# Swapping residues in a nanobody against YgiN

The target was the quinol monooxygenase YgiN from Variovorax.

Target sequence: MKRMIRYRLKADCVAENERLAAAVYEELRRVRPAGLRYATFRLDDGVSFVHLVSYEENTATDTLTSLASFKAFTAGVRDRCEDPPVTTELKEIGSYGFFDR

Starting nanobody, numbered sequentially rather than by an antibody scheme: EVQLVESGGGLVQPGGSLRLSCAASGYTSSIGDMGWYRQAPGKGREFVAAIRRSGSTTYADSVKGRFTISRDNSKNTVYLQMNSLRAEDTAVYYCAAEPKYSYFGNYWGQGTQVTVSS

Modelled complex:
């Protein structure tokens, strides 16, 4: 399973969004959930964000969303946005250096 | 679509207890986690507790040991038992339902007021 989430923030919410995201990565490094790949990028406009989420086959697909830090991140994410998050399902057509086995 | 209706809020003295309920209706087979969030005046919406269909729970540190979330999957209902309430627990409490397949796209209830005051 591979998904992309894209949204655009209110300019004064960028620092808060990045602080909350950093807490998620701190928890991920501690919990180390198996089969999850997760990345967050800020785009060149300084206010748009893309998250990539991937779970390996036969892996629980809720190990990211069940984290307390992730729930804290999402609690206000819509309120921080100018353009709300959109989730897009991805079909992998190739990968180099990301999803290699 | 999913609709959420909260109940059980009210006025309570410090140290008291309340039990919140939230019933989900509509396309409920699409729901994964259910949970509770709260918003005090002048503050952002804060995570309180969540529960998976499996019964696994997650709590915010500020409520651990005082609040208990539970779920009845047959009724599509989630409950929040709040004990040892404090003035800082005063907020509008919102029920949330997380879709299984959509990230960052919770369904929200209208909210129920909880006021903790002498």
């Amino acid at each position: 399973m591979k998904r992309m989430i894209r949204y655009r923030l209110k300019a004064d919410c960028v620092a808060e969004n990045e602080r909350l995201a950093a807490a998620v990565y701190e928890e991920l490094r501690r919990v180390r959930p198996a089969g999850l790949r997760y990345a967050t990028f800020r785009l060149d406009d300084g206010v748009s964000f893309v998250h990539l989420v991937s779970y390996e086959e036969n892996t629980a697909t809720d190990t990211l969303t069940s984290l307390a830090s992730f729930k804290a991140f999402t609690a206000g994410v819509r309120d921080r946005c100018e353009d709300p998050p959109v989730t897009t399902e991805l079909k992998e057509i190739g990968s180099y250096g990301f999803f290699d086995r | 679509e999913v609709q959420l209706v909260e109940s059980g809020g009210g006025l309570v003295q410090p140290g008291g207890s309340l039990r919140l309920s939230c019933a989900a209706s509509g396309y409920t087979s699409s729901i994964g986690d259910m949970g509770w969030y709260r918003q005090a005046p002048g503050k952002g919406r804060e995570f309180v507790a969540a529960i998976r269909r499996s019964g696994s729970t997650t709590y915010a540190d500020s409520v651990k040991g005082r609040f208990t979330i539970s779920r009845d999957n047959s009724k599509n209902t989630v409950y929040l038992q709040m004990n040892s309430l404090r003035a800082e627990d005063t907020a509008v409490y919102y029920c949330a339902a997380e879709p299984k397949y959509s990230y960052f796209g919770n369904y929200w209830g209208q909210g129920t007021q909880v006021t903790v005051s002498s």

All structures and effects on binding described here were computed by a prediction model, not measured in a laboratory.

## 1. F104A

In the F104A mutant, predicted recognition of the target was far poorer. The binder's F104, in CDR3, had sat among target residues I5, Y7, H51, F70, F73, T74, V77 and P85, a largely hydrophobic pocket between strands and helix. With alanine, the model could not place the binder reliably, probably because a methyl group left the pocket empty.

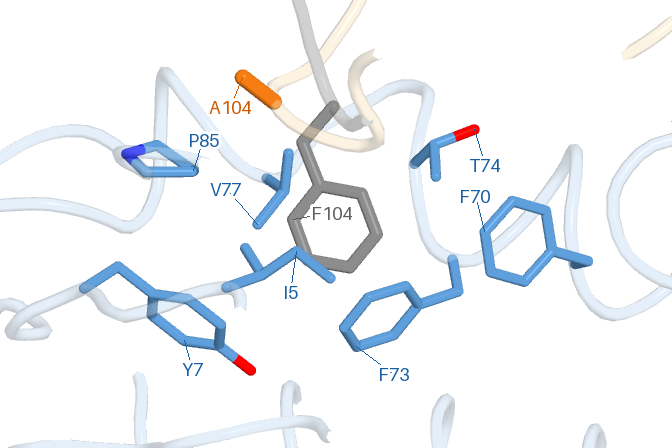
F104A beside target I5, Y7, F70 and F73, with the old side chain gray, the new one orange and target residues blue. Dashes in these pictures mark polar contacts in a single prediction; the text goes by what most predictions agree on, which may be fewer bonds.

## 2. F104V

F104V seemed to hurt predicted binding badly. Valine kept the position hydrophobic, yet no dependable complex emerged. Its short, branched side chain presumably could not reach as deep as the ring, so the starting sequence remained the working design.

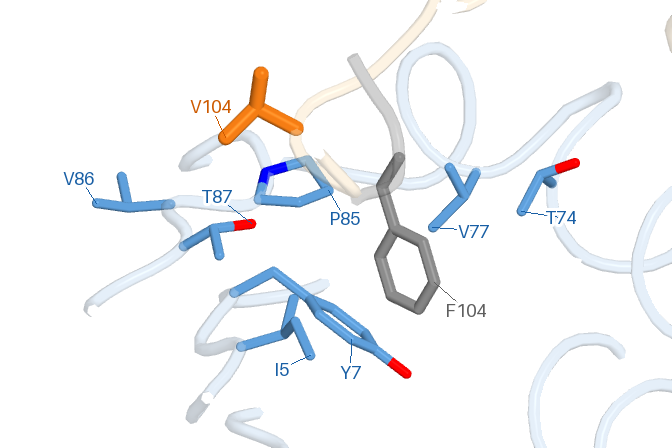
F104V with target I5, Y7, V77 and P85.

## 3. A50H

A50H made modelled binding much weaker. The binder's A50, in CDR2, had rested against K71 on the target helix. Histidine left the binder's placement uncertain, suggesting too little room for a ring beside that lysine.

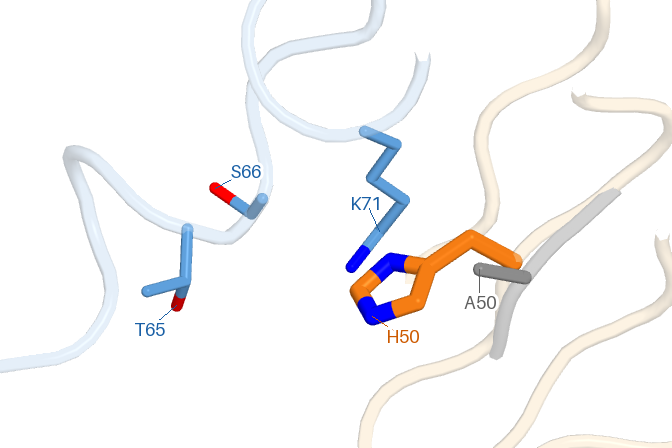
A50H, overlaid on the earlier design's pose, with target T65, S66 and K71.

## 4. F104E

When we introduced F104E, we saw far looser predicted binding. No reliable arrangement replaced the one built around phenylalanine. Burying a carboxylate among target residues such as I5, F70 and V77 would strip away its water without supplying a countercharge, a likely cost on top of losing the ring.

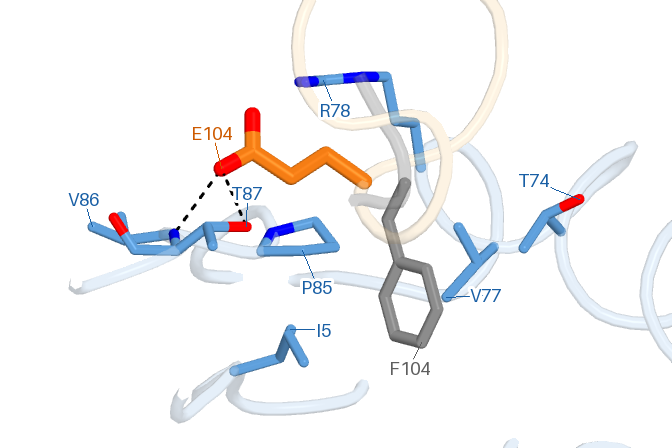
F104E with target I5, T74, V77 and P85.

## 5. D33A

In the D33A mutant, computed recognition was much poorer. The binder's D33, in CDR1, had formed a salt bridge with target K71 while lying near the like-charged target D62. Alanine could do neither, and the model found no convincing complex. The attraction apparently outweighed the repulsion, and D33 stayed.

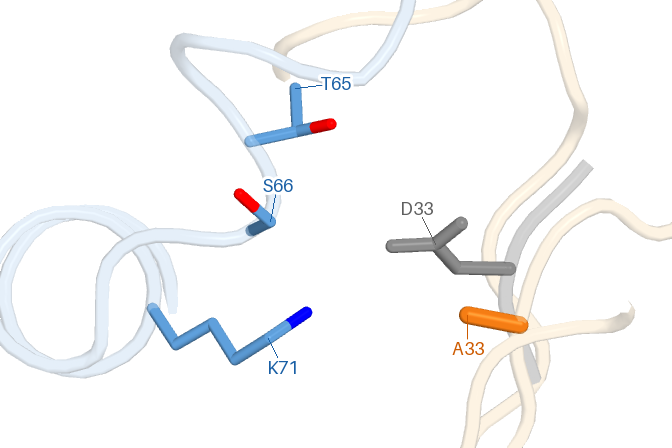
D33A with target T65, S66 and K71.

## 6. Y101K

Y101K seemed to help predicted binding. The binder's Y101, in CDR3, had leaned on target strand residue R3 and hydrogen-bonded to it through its own backbone. Lysine only grazed target R3, T87 and E89. These contacts did not explain the gain, though a flexible side chain may have suited the loop better. Y101K entered the working design.

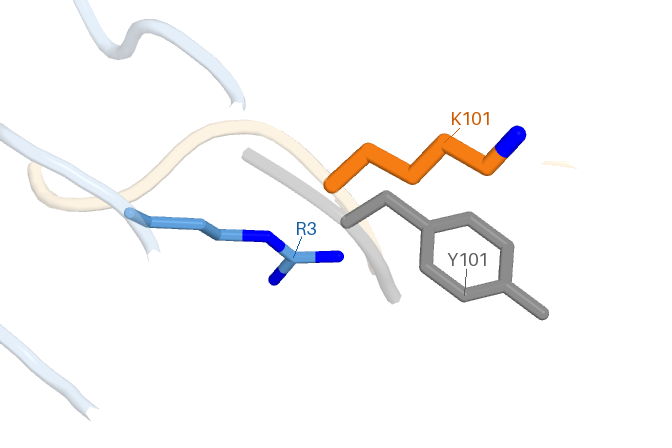
Y101K with target R3.

## 7. R52F

R52F made modelled binding far weaker. In the working design, the binder's R52, in CDR2, lay against target D62 and S66. With phenylalanine, the complex became uncertain. A rigid, hydrophobic ring was probably a poor neighbor for this polar, acidic loop, and the swap was dropped.

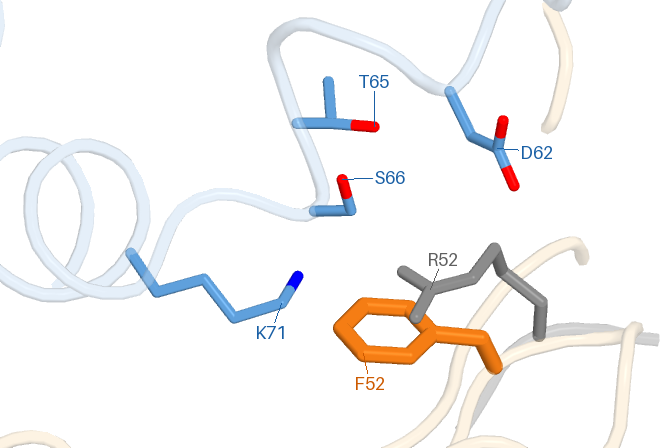
R52F with target D62, T65, S66 and K71.

## 8. N106K

On introducing N106K, we saw tighter predicted binding. The binder's N106, in CDR3, had made no lasting contact, whereas lysine touched target T74 and hydrogen-bonded to it. Its extra length plausibly brought the helix within reach.

The binder's Y103 also gained contacts with target Y55 and L64 and a hydrogen bond to the T61 backbone, while its own backbone lost one to target T87. N106K was carried forward with Y101K.

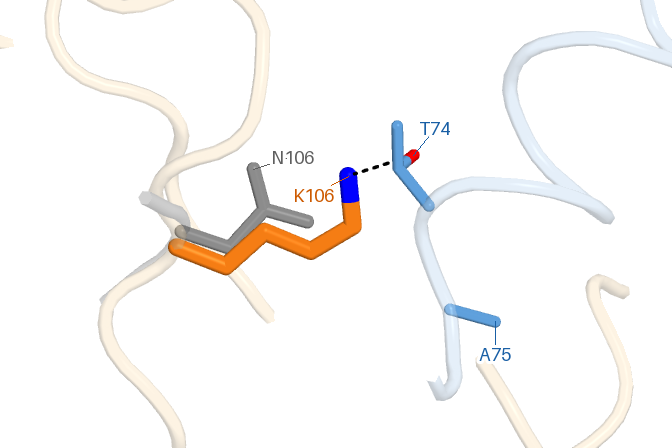
N106K with target T74 and A75.

## 9. R52S and P99R

In the mutant combining R52S and P99R, predicted recognition was far better. Serine gave up the salt bridge that R52 had been making with target D62, and CDR3 position 99 had no stable contact as either proline or arginine.

Elsewhere, the backbone of binder S102 gained a hydrogen bond to target T87. Binder Y103 lost its contact with target I5 and its bond to T61, and binder K106 no longer pressed against T74, though their hydrogen bond survived. Removing proline may have let CDR3 settle differently, or serine may have eased crowding, but neither swap was tested alone. Both joined the working design.

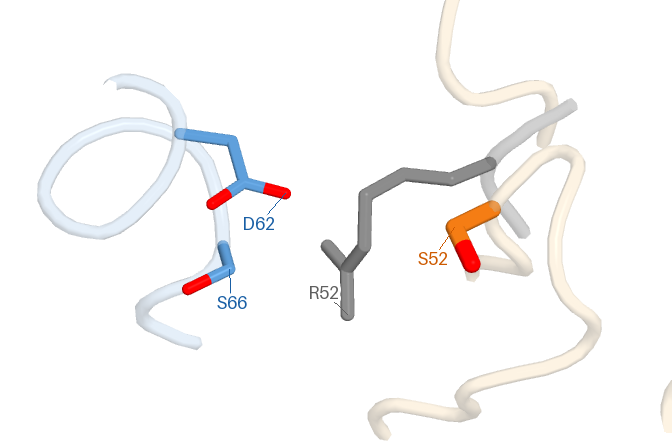
R52S with target D62 and S66.

## 10. T58S and E98K

T58S with E98K seemed to hurt modelled binding severely. The binder's T58, in CDR2, had hydrogen-bonded to the backbone of target S66 and touched A68, while its E98, in CDR3, had formed a salt bridge with target K71. The mutant could not be positioned with confidence. Reversing the charge beside K71 was the likelier cause, but the loss of threonine's methyl group could not be ruled out.

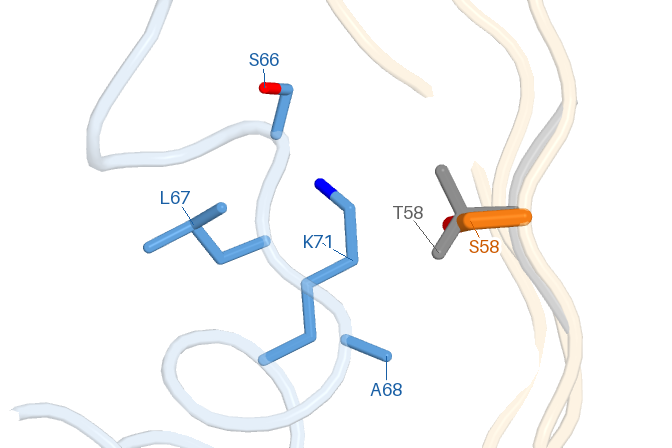
T58S, overlaid on the earlier design's pose, with target S66, L67, A68 and K71.

## 11. K101V

K101V made predicted binding weaker. By this stage, the binder's K101 lay along target R3 despite their like charges, and bonded to it through its backbone. Valine kept that bond but lost the side-chain contact. Binder S102 also lost its bond to target T87, while Y103 picked up target M1. Relieving the repulsion brought no net benefit, perhaps because a branched residue altered the loop's shape. Lysine stayed.

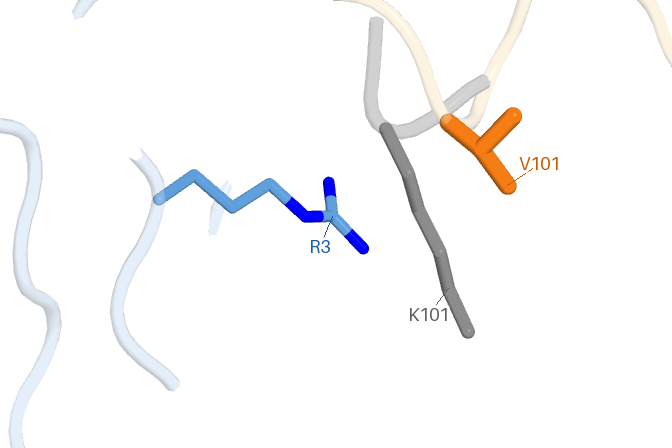
K101V with target R3.

## 12. Y103R

With Y103R introduced, we saw much looser computed binding. The binder's Y103, in CDR3, had spread over target R3, V53, Y55, L64 and T65. Arginine retained V53 and Y55, reached I5 and bonded to the T61 backbone, but lost L64 and T65 and put a positive charge near R3.

Binder K101 also stopped lying against target R3, and the bond from S102 to target T87 disappeared. An uncharged ring apparently suited this partly hydrophobic patch better.

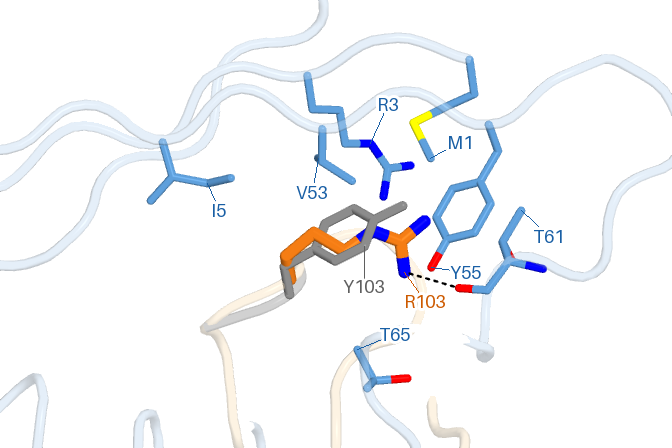
Y103R with target R3, I5, V53, Y55 and T61.

## 13. A50W

In the A50W mutant, modelled recognition was far poorer. Where the binder's alanine had fitted against target K71, tryptophan yielded no trustworthy complex. As with histidine, bulk was the likely problem, possibly disturbing the salt bridges from binder D33 and E98 to the same lysine.

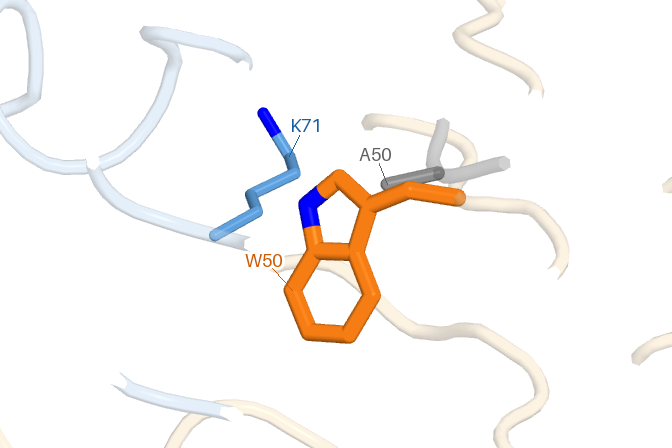
A50W with target K71.

## 14. S102R

S102R seemed to hurt predicted binding greatly. The backbone of binder S102, in CDR3, had hydrogen-bonded to target strand residue T87, which arginine merely brushed. Arginine has the same backbone groups, so its larger side chain presumably moved the loop out of bonding position. Serine was retained.

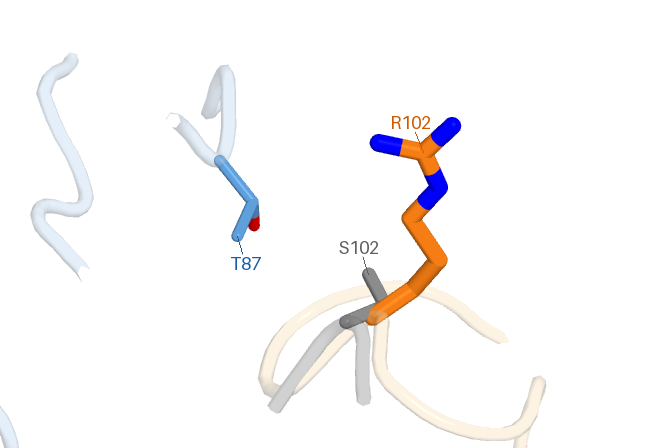
S102R with target T87.

## 15. Y103W

Y103W made computed binding much weaker. Tryptophan kept the tyrosine's target neighbors and added M1. However, binder K101 lost its side-chain contact with target R3, and binder S102 lost its bond to T87. The larger ring may have fitted only by displacing the adjacent loop, so a wider footprint was no guarantee of improvement.

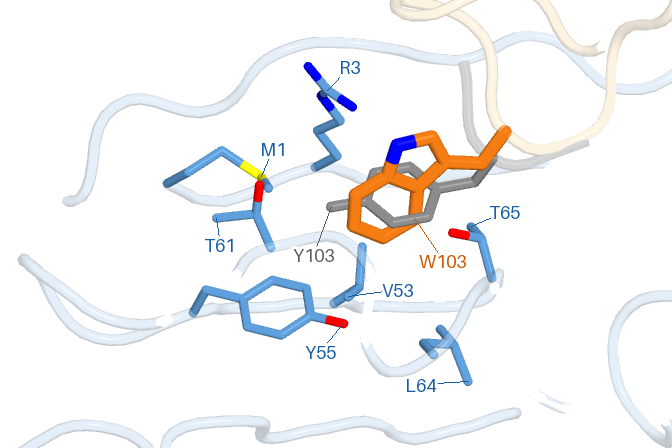
Y103W with target M1, R3, V53, Y55, L64 and T65.

## 16. Y59F and F104L

When we introduced Y59F and F104L together, we saw far looser predicted binding. The binder's position 59, in CDR2, only skimmed target A68 with either ring. Leucine at 104 still occupied the pocket but missed target H51 and F73. Binder Y103 gained contact with target I5, and the bond from S102 to target T87 was lost. Incomplete filling of the pocket would fit the earlier swaps at 104, although Y59F might have contributed.

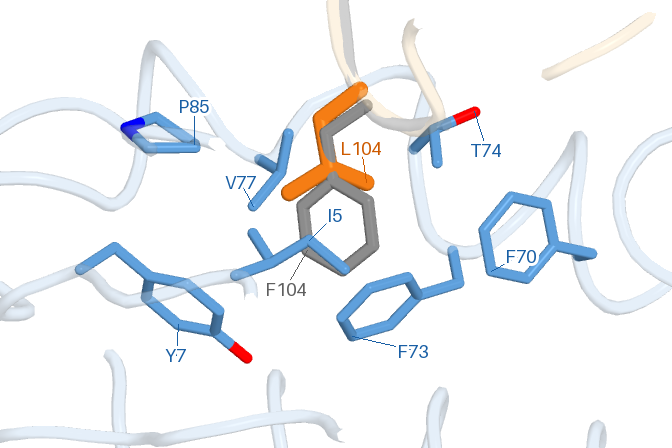
F104L with target I5, Y7, F70, F73 and V77.

## 17. F104H and K106Y

In the mutant carrying F104H and K106Y, predicted recognition was much poorer. The swaps replaced both the binder's pocket-filling phenylalanine and the lysine bonded to target T74, and the model settled on no reliable complex. Histidine is aromatic but smaller and more polar, and so probably a poor match for the pocket. Its effect could not be separated from the tyrosine's.

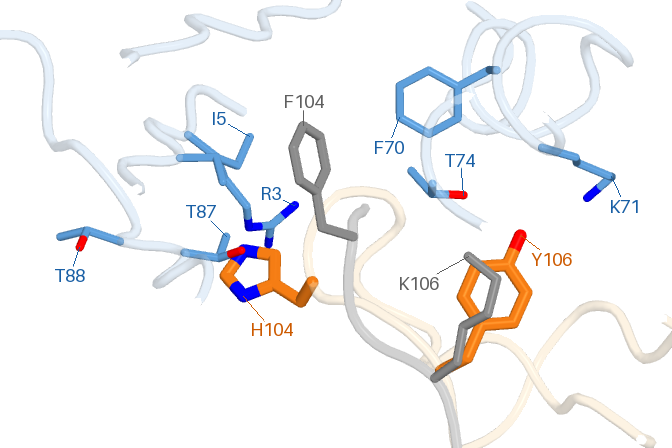
F104H and K106Y, overlaid on the earlier design's pose, with target I5, F70, K71 and T74.

## 18. A50G and K106R

A50G with K106R seemed to hurt modelled binding badly. Glycine lost the contact that binder A50 had made with target K71. Arginine kept the hydrogen bond to target T74, pressed against that residue and added bonds to the backbones of K71 and T74. Since arginine gained contacts, the missing methyl group or glycine's flexibility was the more natural suspect, though the pairing left this unproven.

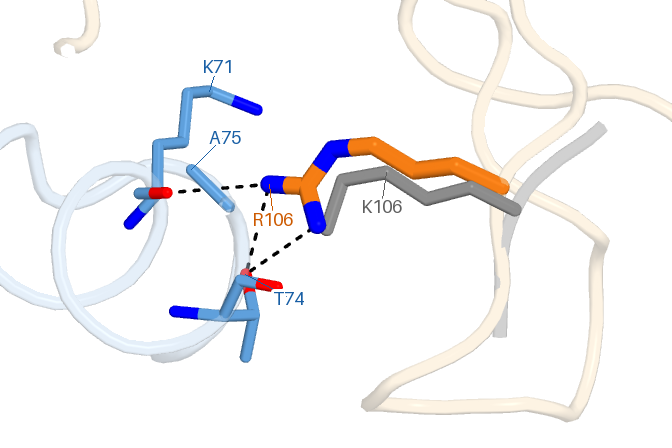
K106R with target K71, T74 and A75.

## 19. E98D and K101E

E98D with K101E made predicted binding weaker. The binder's shorter D98 still formed a salt bridge with target K71, and its K106 regained close contact with target T74. Glutamate at 101 might have been expected to attract target R3, yet it only grazed R3 and T87, and the backbone bond to R3 was lost. A shifted loop or a tighter reach at 98 could have been responsible, and neither swap was kept.

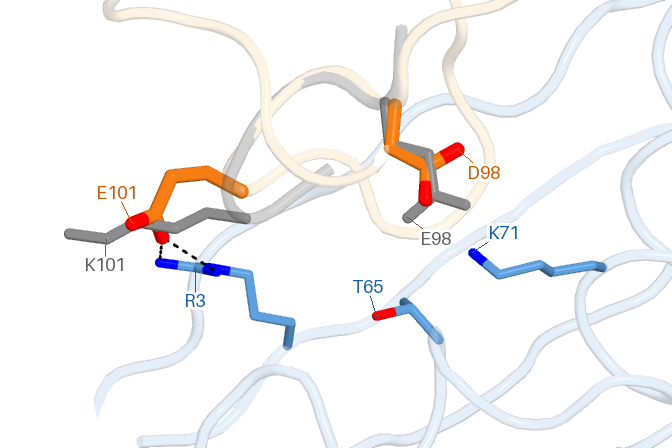
K101E and E98D with target R3, T65 and K71.

## What this target wants from a binder

The best design was mutant 9, carrying R52S, P99R, Y101K and N106K. It had a confidently modelled interface and was predicted to bind far better than the start.

Final sequence: EVQLVESGGGLVQPGGSLRLSCAASGYTSSIGDMGWYRQAPGKGREFVAAISRSGSTTYADSVKGRFTISRDNSKNTVYLQMNSLRAEDTAVYYCAAERKKSYFGKYWGQGTQVTVSS

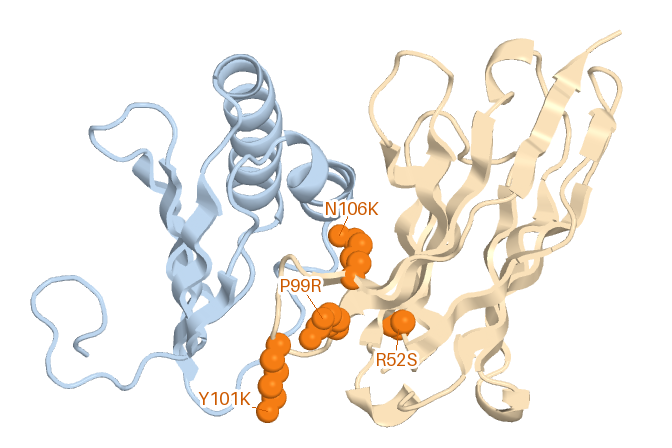
The whole final complex, with the target pale blue, the binder pale orange and side chains that differ from the start as orange spheres.

The predictions favored two aromatic anchors in the binder's CDR3: phenylalanine at 104, filling the pocket around target I5, Y7, F70 and F73, and tyrosine at 103, covering target V53, Y55 and L64. Designs with smaller or more polar residues at 104, or arginine or tryptophan at 103, all fared much worse.

Around target K71, they favored the binder's acidic D33 and E98, with alanine at 50. Binder T58 bonded to the target's S66 backbone, and framework residues Y37 and F47 rested on the helix, though these two were never varied. Rings at 50 and loss of the negative charges were best avoided.

At the edges, the predictions favored binder lysines at 101, beside target R3, and at 106, reaching target T74. A small serine at 102 went with a backbone bond to target T87 that several poorer mutants lost. Serine at 52 and arginine at 99 were favored as a pair, while phenylalanine at 52 was not. Extra contacts were not worth pursuing where they came at the expense of the anchors or the loop's fit against the target strands.